Researcher: The target is Cystatin-1 from Crotalus adamanteus, with this sequence: ASMPGGLSPRDVTDPEVQEAAVFAVEEYNARSTNSNYFKALRLVQAESQVVSGAKYYLTMELVKTSCRKTNGNPKGYQEIQNCRLPPRNQQEKLTCHFEVWSRPWLNKTLLTKVTCN

The starting binder is: MRAAGGLSLLEEQRIRAALRRLARFYLRAFRASGGKNAEEFYRIFVRDVRAILRELEEVRRRRRRAR

In silico complex, binder last:
């Protein structure tokens, strides 16, 4: 365990880390102007920081899916993850760094930073 | 702090739940640290309690203006 305010490496399989990753993917797609959904291929790395609540620093590989966004209800994470992909040699991949701030006592979660390459 | 100024039963229950969850969160974090840095955990906890109380004052202020 680390001091408050310091970064701690986290196991990518940790449920709290997974919850943050799910939120990040959903929020990324909600903010993105791309006409297609991007789904998670891999959670590459995770760190956390105890601040007011927990702040998660996630490095994720995303890939463009064949699912188009519609004017109806947006897809949730499970639906996004079920989207089909084009053949591997045609896949459009991103590596994104997300910062997610969770204050569970307020039921507030925010995507505070997105940087994709 | 006393819940003066006409908080509804529901609002009072939400604040109590928020305080309980806040305490649980920081106690878990403190235990995960091996019981170290108690002063810093206390300071962060007090700061977040104060944030909840500021939310309460905002609710009370909005009610006064809405009348």
């Amino acid at each position: 365990a680390s001091m408050p305010g310091g970064l701690s490496p986290r196991d990518v399989t940790d449920p709290e880390v997974q919850e943050a990753a799910v939120f990040a993917v959903e929020e990324y797609n909600a903010r993105s102007t791309n006409s297609n959904y991007f789904k998670a291929l891999r959670l590459v790395q995770a760190e956390s920081q105890v601040v007011s609540g927990a702040k998660y620093y996630l490095t994720m590989e995303l890939v463009k899916t064949s699912c188009r966004k519609t004017n109806g209800n947006p897809k949730g994470y499970q639906e996004i993850q079920n989207c089909r992909l084009p053949p591997r040699n045609q896949q459009e991949k991103l590596t994104c760094h997300f910062e997610v701030w969770s204050r569970p006592w307020l039921n507030k979660t925010l995507l505070t930073k997105v940087t994709c390459n | 702090m006393r819940a003066a100024g006409g908080l509804s039963l529901l609002e009072e229950q939400r604040i109590r739940a928020a305080l309980r969850r806040l305490a649980r969160f920081y106690l878990r974090a403190f235990r995960a640290s091996g019981g170290k840095n108690a002063e810093e955990f206390y300071r962060i906890f007090v700061r977040d309690v104060r944030a909840i109380l500021r939310e309460l004052e905002e609710v009370r202020r909005r009610r006064r203006r809405a009348r």

Modeller: Every structure here, and every verdict on whether binding rises, falls or holds, is computed rather than measured.

Researcher: What is your best estimate of whether the binder mutation Glu40Gly strengthens, weakens or preserves binding?

Modeller: It strengthens binding slightly, by this estimate, and the mutant becomes the current lead. It removes an acidic side chain from the binder's second helix. Neither version can be placed reliably on the target, so no contact explains the gain.

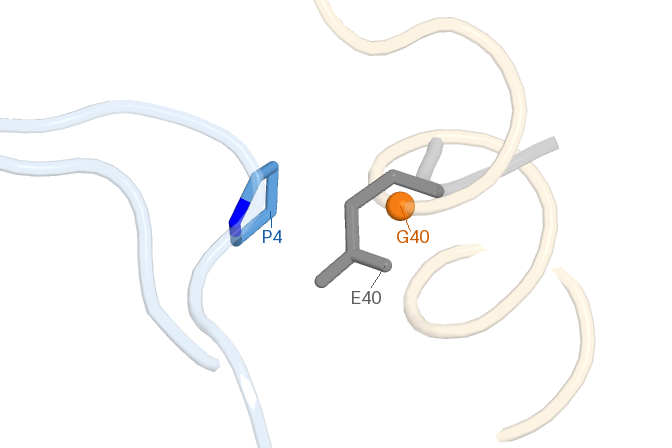
Binder mutation Glu40Gly near target Pro4, with the old side chain in gray, the new in orange and target residues in blue. These views use one predicted model apiece and draw its polar contacts as dashes; the description keeps to bonds found in a majority of the models.

Researcher: Is it true that Gly40Ile would leave predicted binding unaffected?

Modeller: No, binding is predicted to drop, so Gly40 stays. A bulky, branched side chain may suit this spot poorly, but the binding geometry is still too uncertain to say why.

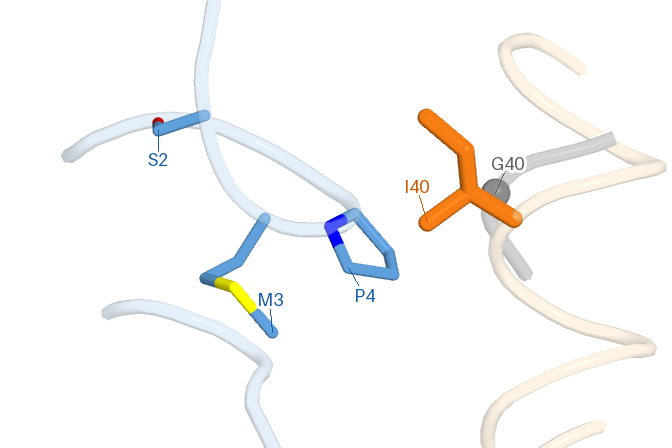
Binder mutation Gly40Ile with target Ser2, Met3 and Pro4.

Researcher: Is the Ala18Arg mutant expected to bind more tightly or more loosely than the current lead?

Modeller: More tightly, in the prediction, and it takes the lead. The binder now has a credible position on the target, with Arg18 in its first helix lying against target Trp105 and Leu106. Arginine's long hydrocarbon stem plausibly reaches a hydrophobic patch that alanine cannot.

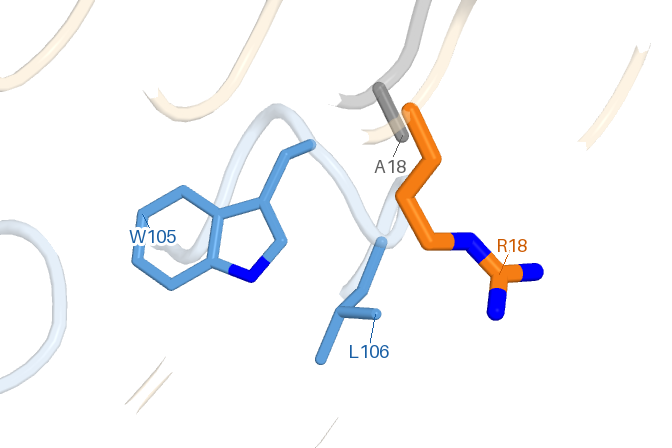
Binder mutation Ala18Arg with target Trp105 and Leu106.

Researcher: Does Ile44Leu tend to improve or spoil modelled binding?

Modeller: It improves modelled binding slightly and is carried forward. In the binder's second helix, Ile44 rests on target Val51, whereas Leu44 also reaches target Pro4 and Val50. The side chains are the same size, so branching farther from the backbone probably fits this nonpolar surface better.

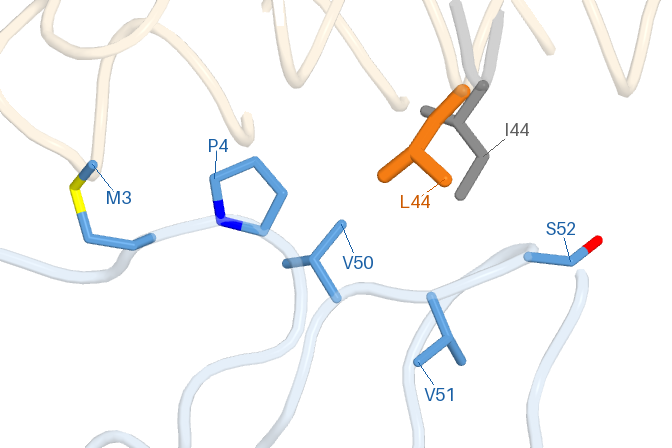
Binder mutation Ile44Leu with target Pro4, Val50, Val51 and their neighbors.

Researcher: Would the predictions prefer Asp48Thr over the current lead for engaging the target?

Modeller: No, the lead is predicted to bind far better and stays. Asp48, in the binder's second helix, hydrogen-bonds to target Ser52 and sits against target Trp105. With threonine, no dependable arrangement emerges. The lost hydrogen bond need not be the cause: threonine branches next to the backbone, which may crowd this site or strain the helix.

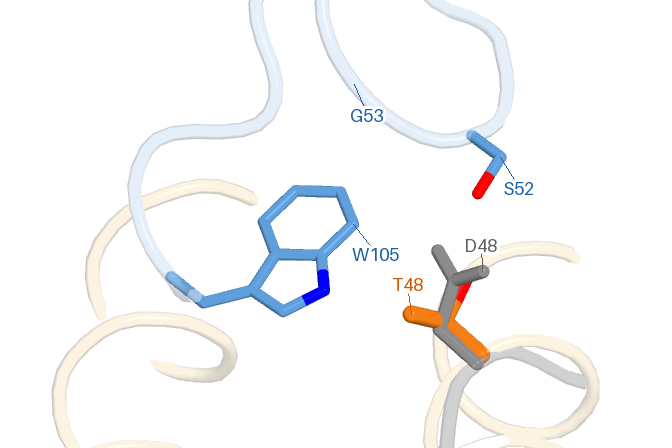
Binder mutation Asp48Thr with target Ser52, Gly53 and Trp105.

Researcher: With Phe41Val, would the binder be expected to hold the target more firmly?

Modeller: No, less firmly, as computed, so the lead keeps Phe41. That ring on the second helix lies against target Val50, which valine only grazes. Binder Arg18 also loses target Leu106, binder Leu44 loses target Pro4, and binder Tyr26 loses its hydrogen bond to the backbone of target Gly53. A large ring here seems to help seat the wider interface.

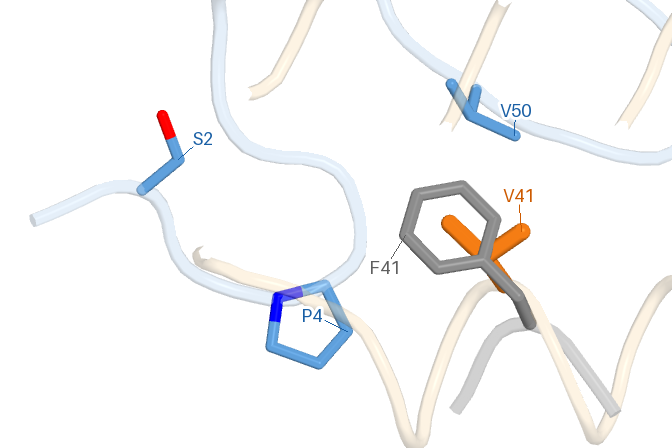
Binder mutation Phe41Val with target Ser2, Pro4 and Val50.

Researcher: By your estimate, does Asn37Phe strengthen, weaken or preserve binding?

Modeller: It probably weakens binding, by this estimate, and is not kept. Asn37, in the loop between the binder's helices, touches target Pro4, while phenylalanine covers target Ser2 and Met3 too. Binder Phe25 gains target Val50, but binder Tyr26 loses it, and binder Leu44 loses target Pro4. Binder Arg28 also approaches target Arg10, another positive charge. Those costs may outweigh the added packing.

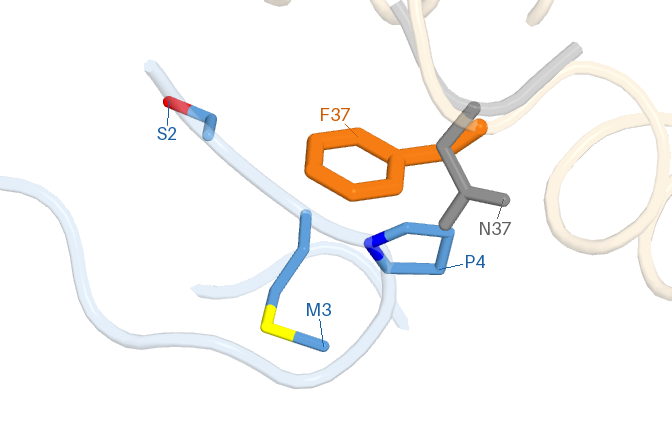
Binder mutation Asn37Phe with target Ser2, Met3 and Pro4.

Researcher: Would Leu22Ala+Asn37Tyr leave predicted binding unaffected?

Modeller: No, predicted binding drops, and the lead stands. Position 22, in the binder's first helix, touches target Trp105 as either leucine or alanine, while binder Tyr37 adds target Met3 to the loop's contact with target Pro4. Binder Phe25 and Asp48 gain packing against target Val50 and Ser52 respectively, but binder Arg18 slips off target Trp105. Thinner coverage of that tryptophan may matter, though neither mutation can be blamed alone.

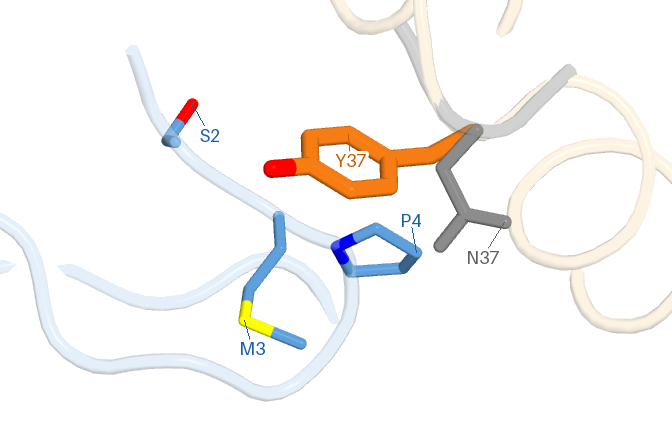
Binder mutation Asn37Tyr with target Ser2, Met3 and Pro4.

Researcher: Is the Tyr26Phe mutant predicted to bind more tightly or more loosely than the current lead?

Modeller: Far more loosely, in the prediction, so Tyr26 stays. From the binder's first helix, it leans on target Val50 and hydrogen-bonds to the backbone of target Val51 and Gly53. Phenylalanine lacks only the hydroxyl, yet the mutant has no convincing placement. This suggests that those backbone hydrogen bonds anchor the binder in a way the ring alone cannot.

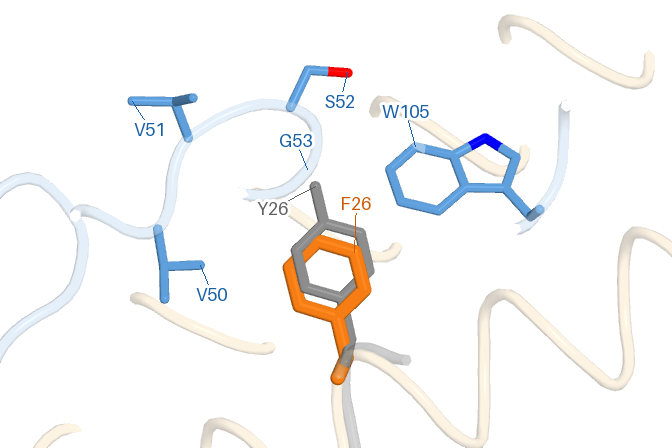
Binder mutation Tyr26Phe with target Val50, Val51, Ser52, Gly53 and Trp105.

Researcher: Does Arg21Ile+Ala51Glu tend to improve or spoil computed binding?

Modeller: It improves computed binding, and both mutations join the lead. In the binder's first helix, Arg21 touches target Trp105 and hydrogen-bonds to its backbone. Ile21 gives up that bond and nestles against target Pro104 and Trp105, while binder Arg18 loses its packing on the tryptophan. Binder position 51, in the second helix, has no consistent contact before or after. A nonpolar side chain against those rings is a plausible benefit, but the two mutations' effects cannot be separated.

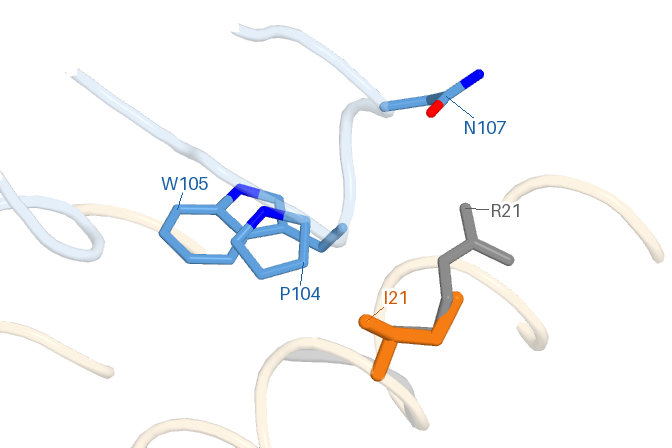
Binder mutation Arg21Ile with target Pro104, Trp105 and Asn107.

Researcher: Would the predictions prefer Phe41Tyr+Arg47Ile+Asp48Ala over the current lead?

Modeller: Yes, it is predicted to bind better and becomes the lead. All three lie in the binder's second helix. Tyr41 keeps the ring's contact with target Pro4 but loses target Val50. Arg47 skims target Val51 and Ser52, and Ile47 only the latter. Ala48 stays against target Trp105 without aspartate's hydrogen bond to target Ser52, so that bond is dispensable here.

Elsewhere, binder Arg18 gains a hydrogen bond to the backbone of target Trp105, and binder Glu51 now hydrogen-bonds to that tryptophan and meets target Leu106. Binder Phe25 loses target Pro104. The gain may reflect a better fit around the tryptophan, with no single mutation earning the credit.

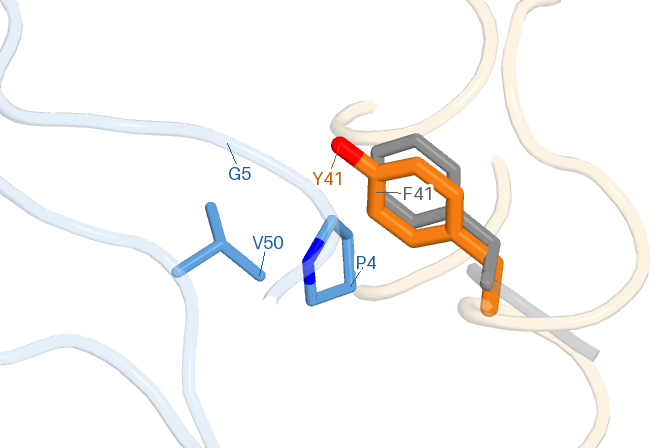
Binder mutation Phe41Tyr with target Pro4, Gly5 and Val50.

Researcher: With Arg18Val, would the modelled binder hold on more firmly?

Modeller: No, less firmly, as modelled, so Arg18 remains. Valine still touches target Trp105, but lacks arginine's hydrogen bond to its backbone and the reach to target Leu106. Binder Glu51 also loses its links to both residues and its salt bridge to target Arg103. Binder Phe25 regains target Pro104, and binder Asn37 hydrogen-bonds to the backbone of target Ser2, apparently too little compensation. Length and a polar tip both seem useful at binder position 18.

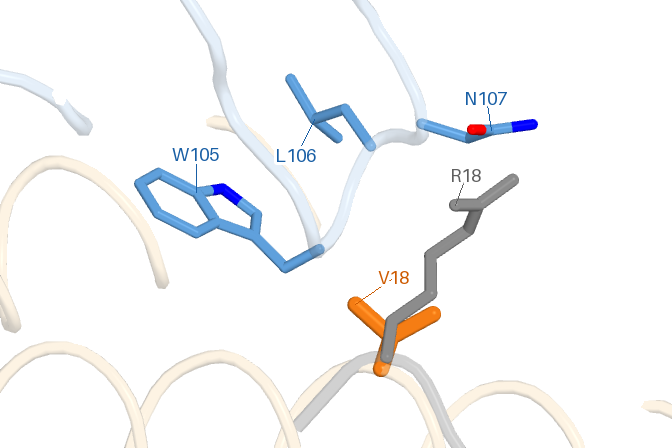
Binder mutation Arg18Val with target Trp105, Leu106 and Asn107.

Researcher: What is your estimate for Asn37Tyr+Glu55Leu: does it strengthen, weaken or preserve binding?

Modeller: It strengthens binding slightly, by this estimate, and both mutations are kept. In the binder's loop, Asn37 only brushes target Met3 and Pro4, whereas Tyr37 lies across them and target Ser2. In the second helix, Leu55 turns glutamate's glancing contact with target Leu106 into hydrophobic packing. Binder Phe25 gains target Val50, binder Ser33 meets target Ser2, and binder Tyr41 hydrogen-bonds to that target serine's backbone. Better coverage at either end of the interface could account for the small gain.

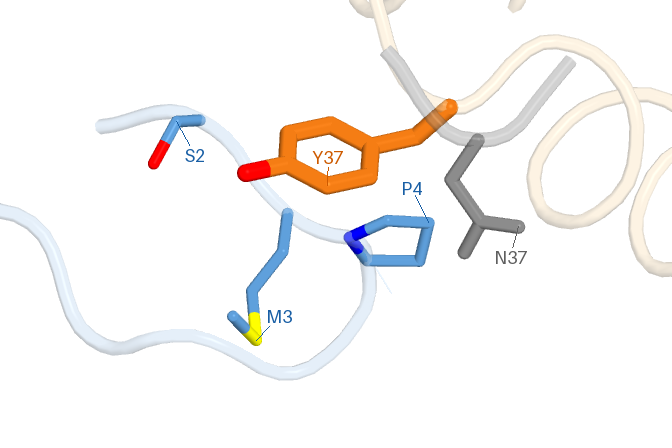
Binder mutation Asn37Tyr with target Ser2, Met3 and Pro4.

Researcher: Is it true that Ser33Ala+Tyr37Ser would leave predicted binding unaffected?

Modeller: Yes, essentially unaffected in the prediction, so the lead is unchanged. At the end of the binder's first helix, Ala33 touches target Ser2 as serine does. Binder Ser37 keeps target Pro4 but loses target Ser2 and Met3, and binder Leu55 loses target Leu106. The contacts don't explain the tie, though it suggests the loop's aromatic ring is not essential.

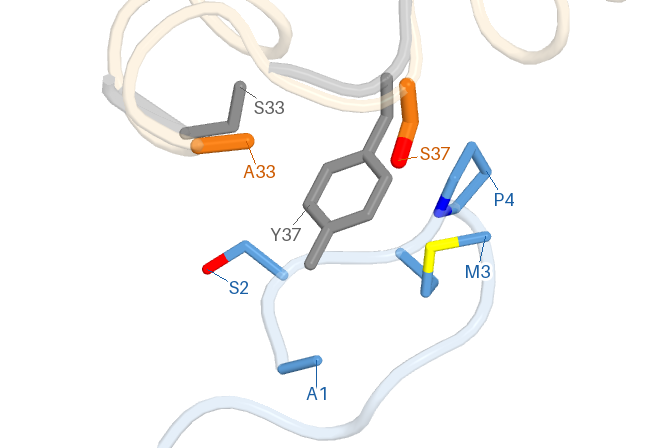
Binder mutations Ser33Ala+Tyr37Ser with target Ala1, Ser2, Met3 and Pro4.

Researcher: Is the Ser33Leu mutant expected to bind more tightly or more loosely than the current lead?

Modeller: Far more loosely, as computed, and it is dropped. Binder Ser33 sits against target Ser2, but with leucine the complex has no trustworthy geometry. Since serine and alanine are both accommodated, the likely problem is too much bulk beside the target's N-terminus.

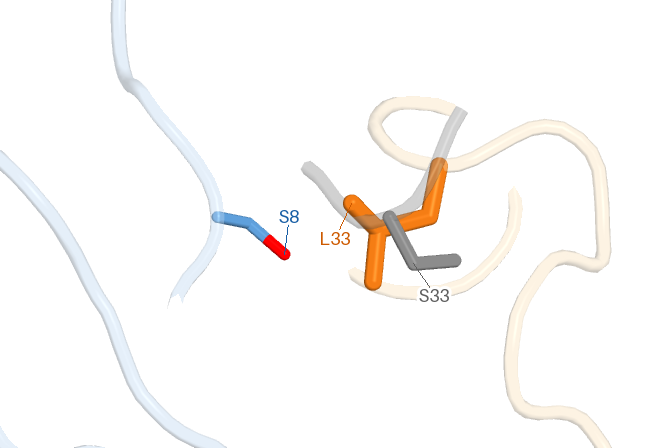
Binder mutation Ser33Leu with target Ser8, the old binder overlaid on the new pose.

Researcher: Does Ala3Phe+Leu22Ala+Glu57Arg tend to improve or spoil modelled binding?

Modeller: It seems to do neither, as modelled, and the lead stays. Binder position 3, in the opening loop, and position 57, in the second helix, make no lasting target contact in either form. Binder Ala22 touches target Trp105 as leucine does. Binder Glu51 gains a hydrogen bond to target Ser52, while binder Ser33 and Tyr41 lose their contacts with target Ser2. These shifts may cancel out.

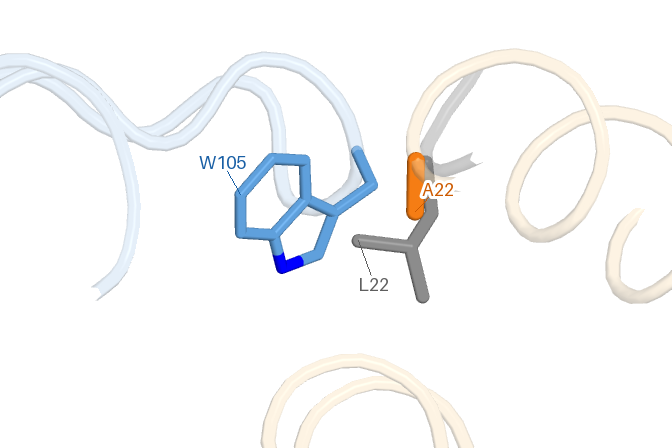
Binder mutation Leu22Ala with target Trp105.

Researcher: Would the predictions prefer Leu22Tyr over the current lead?

Modeller: No, the lead is predicted to bind far better and keeps Leu22. That leucine rests against target Trp105, whereas the tyrosine mutant cannot be positioned with any certainty. Alanine and leucine both maintain the contact, so a large ring with a polar tip probably overfills the space.

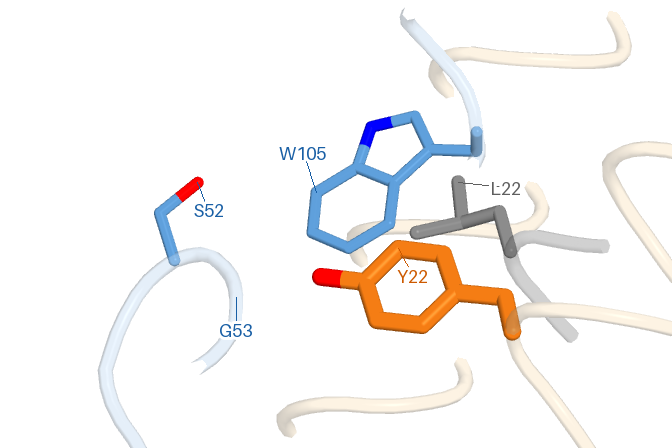
Binder mutation Leu22Tyr with target Ser52, Gly53 and Trp105.

Researcher: Which design comes out best overall?

Modeller: The current lead, carrying Ala18Arg+Arg21Ile+Asn37Tyr+Glu40Gly+Phe41Tyr+Ile44Leu+Arg47Ile+Asp48Ala+Ala51Glu+Glu55Leu. It is predicted to bind far better than the starting binder, and its interface is modelled with confidence.

Its sequence is: MRAAGGLSLLEEQRIRARLRILARFYLRAFRASGGKYAEGYYRLFVIAVREILRLLEEVRRRRRRAR

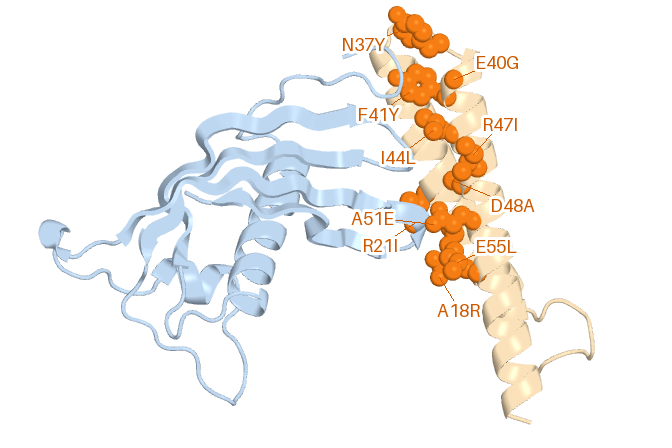
The whole final complex, with the target in pale blue, the binder in pale orange and side chains that differ from the start as orange spheres.

Researcher: What does this target want from a binder?

Modeller: The predictions favor a nonpolar cradle for target Trp105, formed by binder Ile21, Leu22, Phe25, Tyr26, Ala48 and Ile52. They strongly favor tyrosine at binder position 26, where the hydroxyl reaches the backbone of target Val51 and Gly53. They also prefer a long arginine at binder position 18, hydrogen-bonded to the tryptophan's backbone.

Over target Pro4, Val50 and Val51, they favor an aromatic ring at binder position 41 and, slightly, leucine at 44, with glycine beside them at 40. Around the edge, binder Tyr37 covers the target's N-terminus, binder Leu55 meets target Leu106, and binder Arg28 and Glu51 form salt bridges with target Glu16 and Arg103 respectively. The individual worth of these edge contacts is unresolved.

In the binder, the predictions argue against valine at 18 or 41 and isoleucine at 40. They argue most strongly against removing the hydroxyl at 26, or placing tyrosine at 22, leucine at 33 or threonine at 48, where bulk or branching seems to be poorly tolerated.